# Substitutions in a minibinder against a Puccinia glutaredoxin domain-containing protein

The target was a glutaredoxin domain-containing protein from Puccinia.

Target sequence: MATLFRMMRSFTNCSLLKMSTNANHLSVNELNEIQKSIDTLISSNKVLIFSKSYCPYCDRSKSFLNDKLKSKQIKIKSLELDLEPNGSIIQTLLSKRLNKEKITVPQIFINSQHIGGCDDLLTKEQKGELDQLL

Starting binder sequence: SKREALEAFRREQDDELIREMRQMDEEQLMSTFMAELEYVESVDDPIANALKLRMLDVVLERAQ

Predicted structure:
């Protein structure tokens, strides 16, 4: 009974649309390597933004940070999840890291600390708490 | 209600899926994970999003 329900669900996913595309099968090791890459991105970049190229809040966050960091010569690393081959997987792994079932973009890290999204970033600036992280 | 009964059924199916995934070999596990992930992302509701993280736990545990 349970198998039939999941078979029906899997059938709709594996139907006409999936039959016409290349299947990208990710190995367990490749998934673990992607997770390690996320760790490295967070630890090796003073400012890291998980972003999507079409997102207005991502653009606003980048513009604000670029202006604020201009005098400090700090580079911002941005990862555009909609342009990454494994962007959906990266976002899912990030959800796990943040202990949230669903996350939005942007997600901003400064000094390996999770700041949050655009509103969280601007709130920290308004409270005078952002300069101590930079 | 009908909605509550459907949600309970979905959660029960998810529990069973997770138990099955823990018994799979690596090739079957990853194939199942990728197929189910595409489905749950298309549904994009709280039950589906919770399943997504549970499946990821199984896969990451296997990688260790």
């Amino acid at each position: 009974m349970a198998t039939l329900f999941r078979m029906m669900r899997s059938f709709t996913n594996c139907s006409l649309l999936k039959m016409s595309t290349n299947a990208n099968h990710l190995s367990v090791n490749e998934l673990n390597e992607i997770q390690k890459s996320i760790d490295t991105l967070i630890s090796s970049n003073k400012v890291l933004i998980f972003s999507k190229s079409y997102c207005p809040y991502c653009d606003r966050s980048k513009s604000f940070l670029n202006d604020k960091l201009k005098s400090k010569q700090i580079k911002i690393k941005s990862l555009e999840l909609d342009l990454e081959p494994n962007g959906s997987i990266i976002q899912t792994l990030l959800s796990k890291r943040l202990n949230k079932e669903k996350i939005t973009v942007p997600q901003i890290f400064i000094n390996s600390q999770h700041i949050g999204g655009c509103d969280d970033l601007l709130t920290k600036e308004q409270k005078g708490e952002l300069d101590q992280l930079l | 209600s009908k909605r509550e009964a459907l949600e309970a059924f979905r959660r029960e199916q998810d529990d069973e899926l997770i138990r099955e995934m823990r018994q799979m070999d690596e090739e079957q596990l990853m194939s199942t994970f990728m197929a189910e992930l595409e489905y749950v992302e298309s549904v994009d509701d709280p039950i589906a999003n919770a399943l997504k993280l549970r499946m990821l736990d199984v896969v990451l545990e296997r990688a260790q």

All structures and binding effects described here were predicted by computation, and none was measured.

## Glutamine in place of Glu36

In the starting binder, which served as the baseline, Glu36 formed a salt bridge with the target's Arg9. Glutamine in its place was computed to be neutral. The uncharged amide lost the bridge and only grazed the target's Arg6, suggesting that this charge pair contributed little.

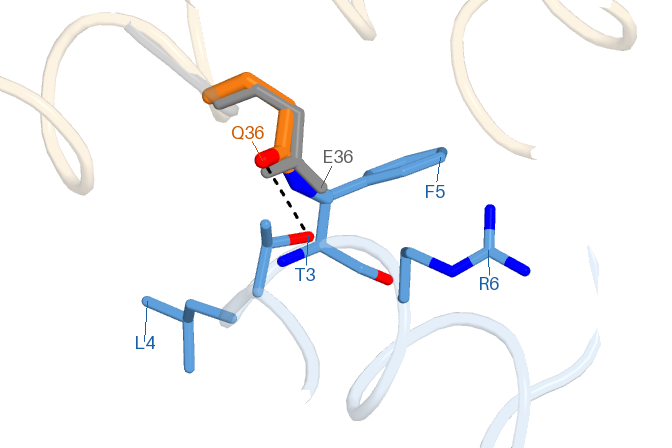
Glutamine (orange) in place of Glu36 (gray), with target residues Thr3 to Arg6 (blue) and the old binder laid onto the new pose. In every panel, a dashed line is a polar contact in that particular model; some don't hold up in repeat predictions, and the text doesn't count them.

## Alanine in place of Glu20 and Phe33, leucine in place of Glu41

The binder's Glu20 had paired with the target's Arg6, while Phe33 brushed target Leu31 and Glu41 hydrogen-bonded to target Ser88. The mutant came out far behind in the prediction. It could not be placed reliably on the target, so no contacts explain the loss or single out one substitution.

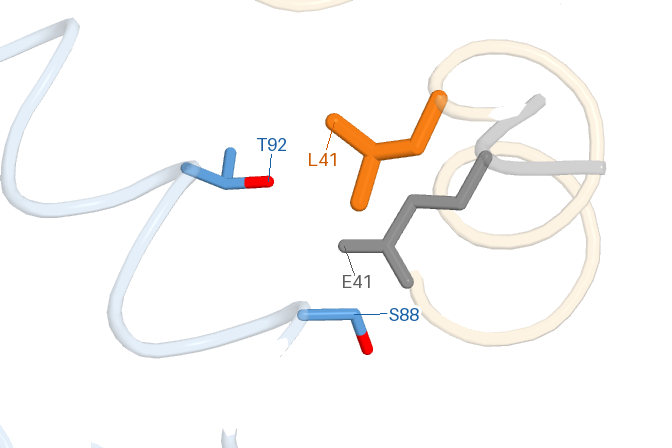
Leucine in place of Glu41, with target Ser88 and Thr92.

## Methionine in place of Tyr39

The binder's Tyr39 lay against the target's Arg9 and Asn13. With methionine there, the prediction was level with the baseline. The new side chain found no lasting partner, and contacts with target Ser88, Thr92 and Lys102 lapsed elsewhere, so the aromatic ring appeared dispensable.

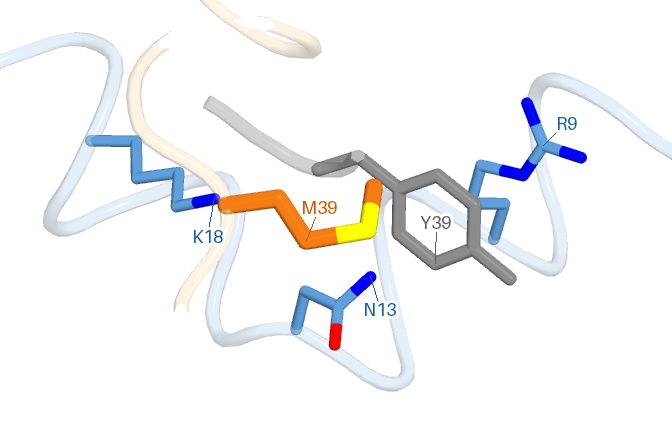
Methionine in place of Tyr39, with target Arg9, Asn13 and Lys18.

## Alanine in place of Glu20, phenylalanine in place of Met30, glutamine in place of Asn49

In the baseline, Glu20 bridged to target Arg6, Met30 covered target Leu26, Ser27 and Val28, and Asn49 touched target Glu101. The combination was computed to be unfavorable. The binder shifted: Phe30 kept methionine's partners, Gln49 moved to target Lys102, and Ala20 made no stable contact. Either the lost salt bridge or the rigid ring could have been responsible.

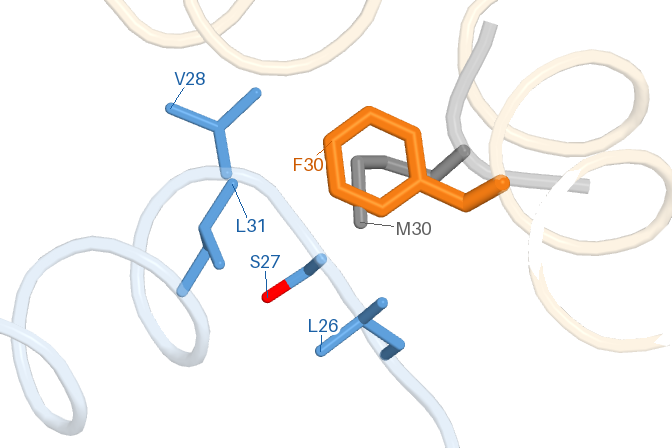
Phenylalanine in place of Met30, with target Leu26, Ser27, Val28 and Leu31.

## Asparagine in place of Ser31, leucine in place of Ala50, tryptophan in place of Val59

The binder's Ser31 had no regular partner, Ala50 skimmed target Glu101, and Val59 rested on target Leu31. This mutant fell far behind in the prediction, and no dependable bound arrangement emerged. Tryptophan may have been too bulky for the space valine filled, though it was not tested alone.

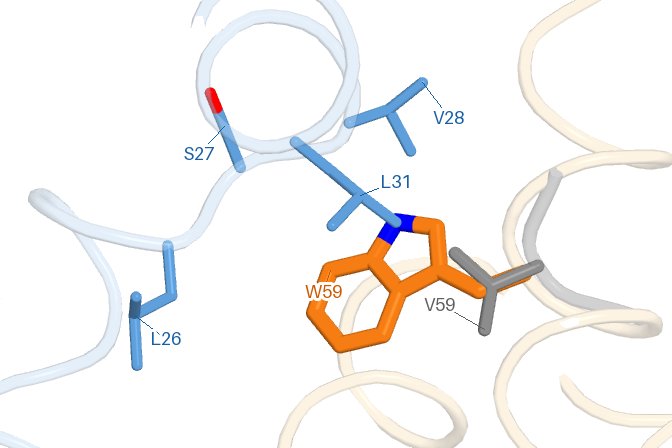
Tryptophan in place of Val59, with target Leu26, Ser27, Val28 and Leu31.

## Tryptophan in place of Phe9

The binder's Phe9 leaned on the target's Phe5. Enlarging it to tryptophan made no appreciable computed difference. Trp9 did not stay in touch with the target, which implied that the original ring contact was worth little.

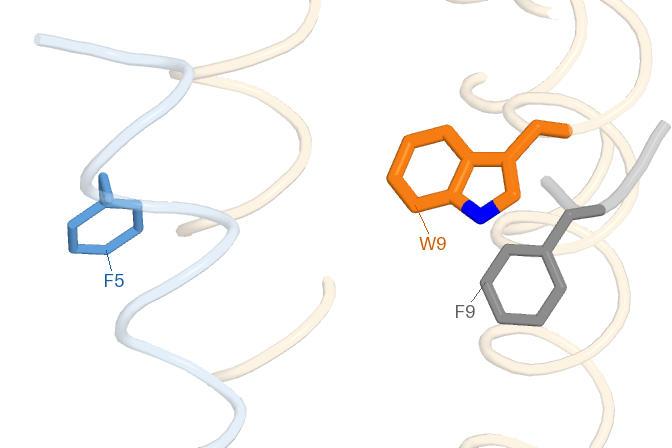
Tryptophan in place of Phe9, with target Phe5.

## Phenylalanine in place of Leu17, aspartate in place of Glu26, alanine in place of Thr32

The binder's Leu17 touched target Arg6 and Glu26 touched target Val28, while Thr32 had no consistent contact. The mutant came out ahead in the prediction and became the baseline.

Asp26 still met target Val28, and neither Phe17 nor Ala32 held a contact. However, the binder shifted, bringing its Met30 and Phe33 onto the target's Leu31 while giving up salt bridges from Asp14 and Glu20. Better burial of that leucine may explain the gain, but no single substitution can be credited.

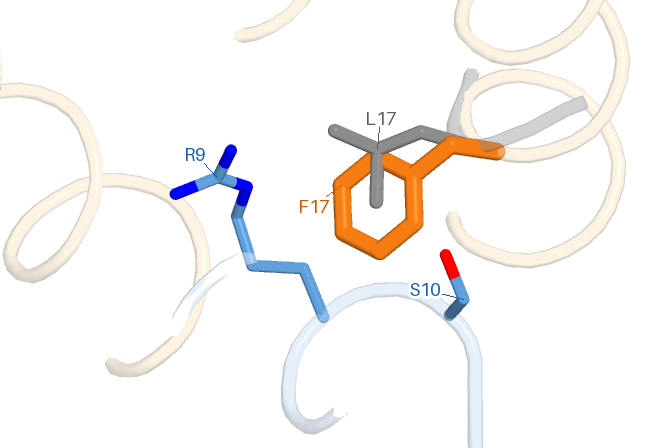
Phenylalanine in place of Leu17, with target Arg9 and Ser10 and the old binder laid onto the new pose.

## Asparagine in place of Phe17

The binder's Phe17 had no persistent contact in this baseline. Asparagine in its place was computed to be neutral and was not kept. Asn17 only just reached target Arg9. Since a small polar residue served equally well, the ring was probably not essential to the preceding gain.

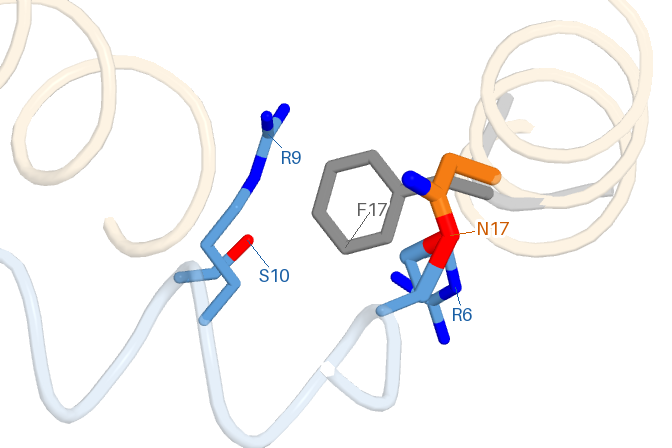
Asparagine in place of Phe17, with target Arg6, Arg9 and Ser10.

## Valine in place of Phe33, lysine in place of Ala48, arginine in place of Lys52

The binder's Phe33 sat against target Leu31, Ala48 grazed target Arg6, and Lys52 lay on target Thr92. Together the substitutions were computed to be unfavorable. In a shifted pose, Val33 and Lys48 lacked stable contacts, and Arg52 scarcely reached Thr92. Valine was plausibly too short to cover Leu31, and extra positive charge may have been unwelcome near Arg6.

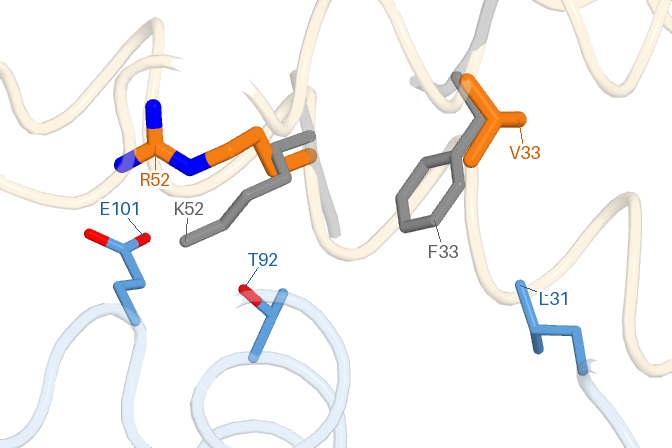
Arginine in place of Lys52 and valine in place of Phe33, with target Leu31, Thr92 and Glu101.

## Histidine in place of Ser31

The binder's Ser31 made no sustained contact with the target. The histidine mutant came out even in the prediction, leaving the baseline unchanged. His31 did reach the target's Cys14, showing that an added contact need not improve a design.

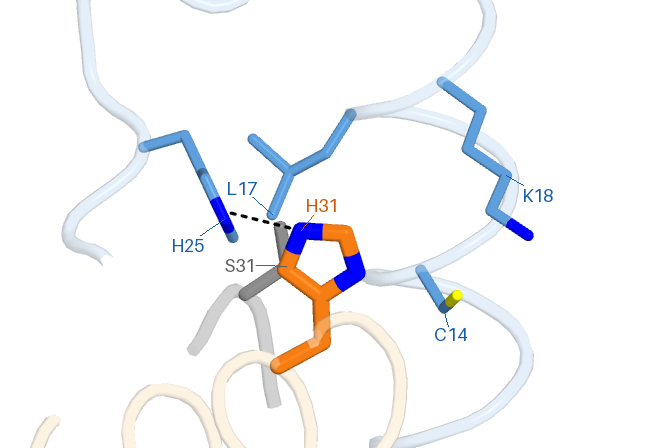
Histidine in place of Ser31, with target Cys14, Leu17, Lys18 and His25.

## Leucine in place of Lys52

Lys52, on the binder's third helix, rested against the target's Thr92. Leucine in its place was computed to be strongly favorable and was carried into the baseline.

Leu52 kept the same partner. Elsewhere, Val40 gained a backbone hydrogen bond to target Lys102 as Asp44 lost its salt bridge there, and Glu41 and Asn49 settled against target Ser88 and Glu101, respectively. Leucine probably covered threonine's methyl group without the cost of drawing a charge away from water. Because it came alone, this substitution can take the credit.

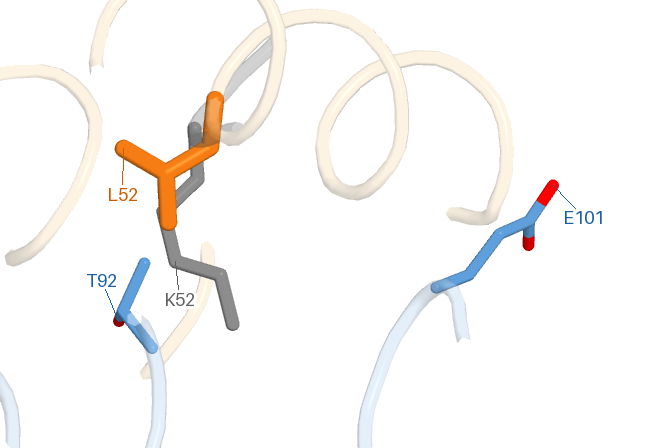
Leucine in place of Lys52, with target Thr92 and Glu101.

## Phenylalanine in place of Met30, aspartate in place of Glu38, lysine in place of Leu51

The binder's Met30 spanned target Leu26, Ser27, Val28 and Leu31. Glu38 had no fixed partner, and Leu51 brushed target Arg6. The prediction put this mutant behind the baseline. The binder moved, Phe30 retained only Ser27 and Leu31, and neither Asp38 nor Lys51 engaged the target. Flexible methionine may follow this surface better than a ring, although both phenylalanine mutants carried other changes.

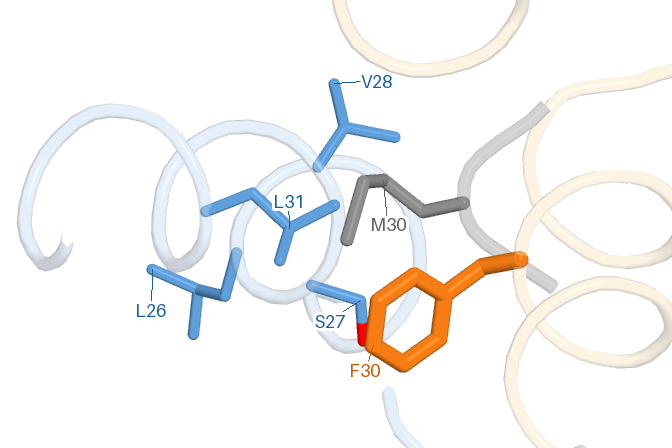
Phenylalanine in place of Met30, with target Leu26, Ser27, Val28 and Leu31.

## Asparagine in place of Asp14, leucine in place of Phe17, alanine in place of Leu52

In this baseline, Asp14 formed a salt bridge with target Arg6, Phe17 touched the same arginine, and Leu52 covered target Thr92. The mutant was computed to be strongly unfavorable. In the altered pose, Asn14 and Ala52 hardly reached the old partners, and Leu17 had none. Given the earlier results at positions 17 and 52, shrinking Leu52 was the likeliest cause, though the lost charge may have contributed.

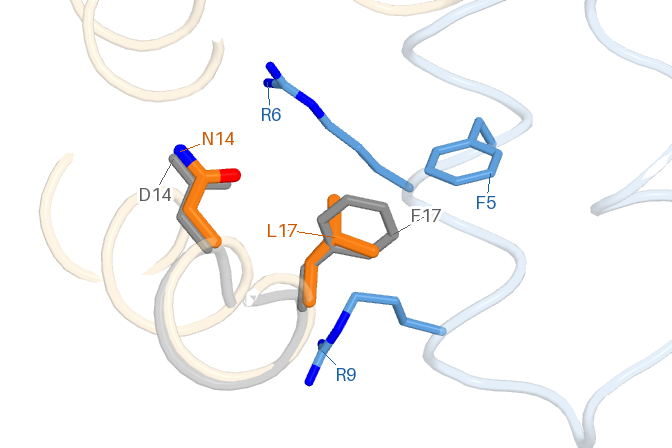
Leucine in place of Phe17 and asparagine in place of Asp14, with target Phe5, Arg6 and Arg9 and the old binder laid onto the new pose.

## Glutamine in place of Glu36, on the Leu52 baseline

The binder's Glu36 still paired with target Arg9. Glutamine again came out level in the prediction and was not adopted. The pose changed and Gln36 was left without a regular partner, further evidence that this salt bridge was expendable.

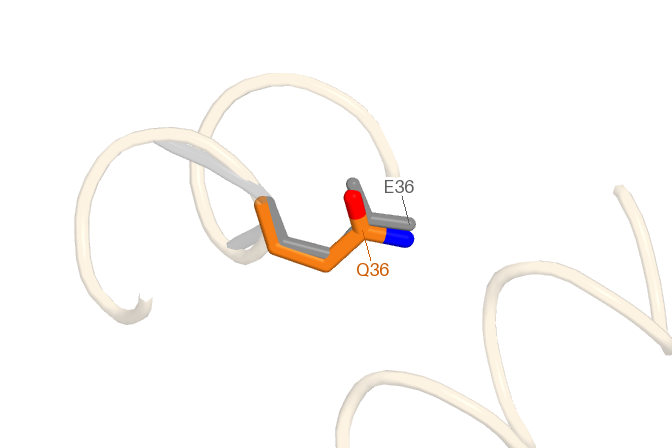
Glutamine in place of Glu36, with the old binder laid onto the new pose and no target residue near enough to draw.

## Glutamine in place of Glu36, glutamate in place of Ala50, phenylalanine in place of Leu51

The binder's Glu36 bridged to target Arg9, while Ala50 and Leu51 lightly touched target Glu101 and Arg6, respectively. This combination was computed to be favorable and became the baseline.

The binder repositioned so that Gln36, Phe51 and Phe17 all met the target's Phe5. Its Gln13 gained a hydrogen bond and Glu16 a salt bridge to target Arg6, while Glu50 only skimmed Glu101. Enclosing the Phe5 ring was a plausible source of the gain. Glutamine alone had been neutral, so at least one of the other substitutions was apparently needed, with the contacts pointing toward Phe51.

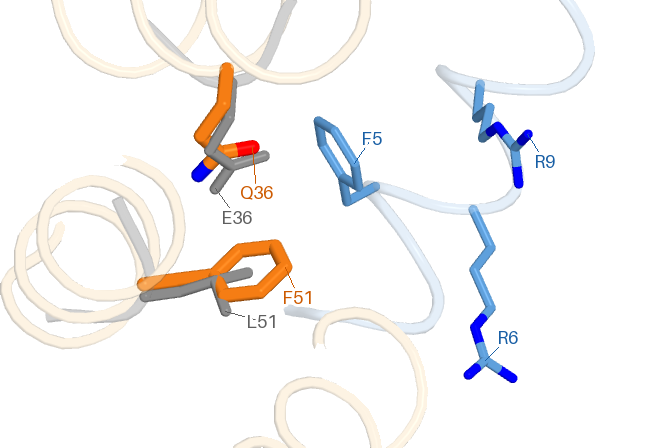
Glutamine in place of Glu36 and phenylalanine in place of Leu51, with target Phe5, Arg6 and Arg9.

## Methionine in place of Phe17, glutamate in place of Val59, arginine in place of Ala63

The binder's Phe17 contacted target Phe5 and Arg9, Val59 contacted target Val28 and Leu31, and Ala63 contacted target Val28 and Asn32. The mutant came out far behind in the prediction. With no trustworthy model of its complex, the cause remained uncertain, but larger, charged side chains probably suited the nonpolar patch around Val28 poorly.

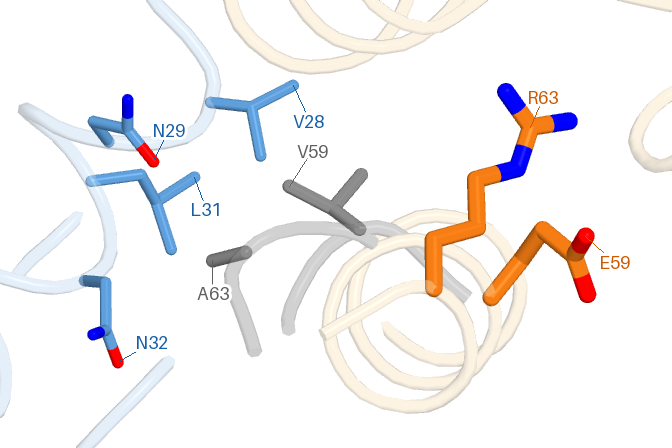
Glutamate in place of Val59 and arginine in place of Ala63, with target Val28, Asn29, Leu31 and Asn32 and the mutant laid onto the baseline's pose.

## The resulting design

The best design carried Phe17, Asp26, Ala32, Gln36, Glu50, Phe51 and Leu52. It came out far ahead of the start in the prediction, with a confidently modelled interface.

Final binder sequence: SKREALEAFRREQDDEFIREMRQMDDEQLMSAFMAQLEYVESVDDPIANEFLLRMLDVVLERAQ

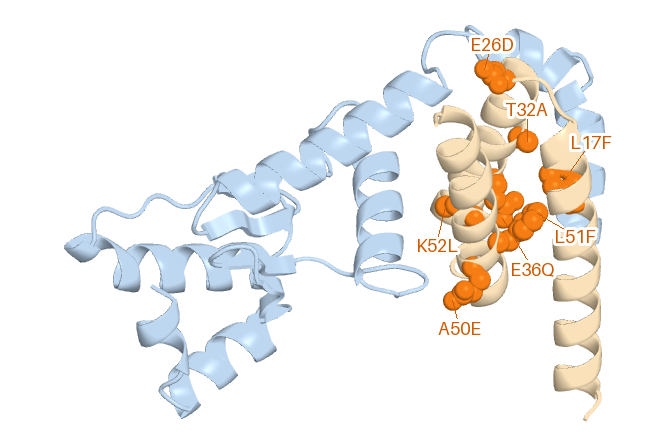
The final complex, with the target pale blue, the binder pale orange and side chains that differ from the start as orange spheres.

## What the predictions favored

The predictions chiefly favored nonpolar coverage of the target. The clearest preference was leucine over lysine at binder position 52, against target Thr92. Beside it, the binder's Leu53 and Leu56 lay along the same target helix, and Asp57 paired with target Lys96. The target's Val28 and Leu31 were covered by the binder's flexible Met30, aromatic Phe33 and aliphatic Val59, Leu60 and Ala63. Around target Phe5, the favored arrangement combined Phe17, Phe51 and uncharged Gln36, with Glu16 and Glu20 offering negative charge to the nearby target arginines.

The predictions disfavored mutants with alanine or arginine at binder position 52, a ring at 30, a smaller residue at 33, alanine at 20, or bulk or charge at 59 and 63, though each of these came with other substitutions. By contrast, the single substitutions tried at 9, 17, 31, 36 and 39 made little difference. Well-fitted hydrophobic side chains appeared to matter more to predicted binding than keeping every salt bridge.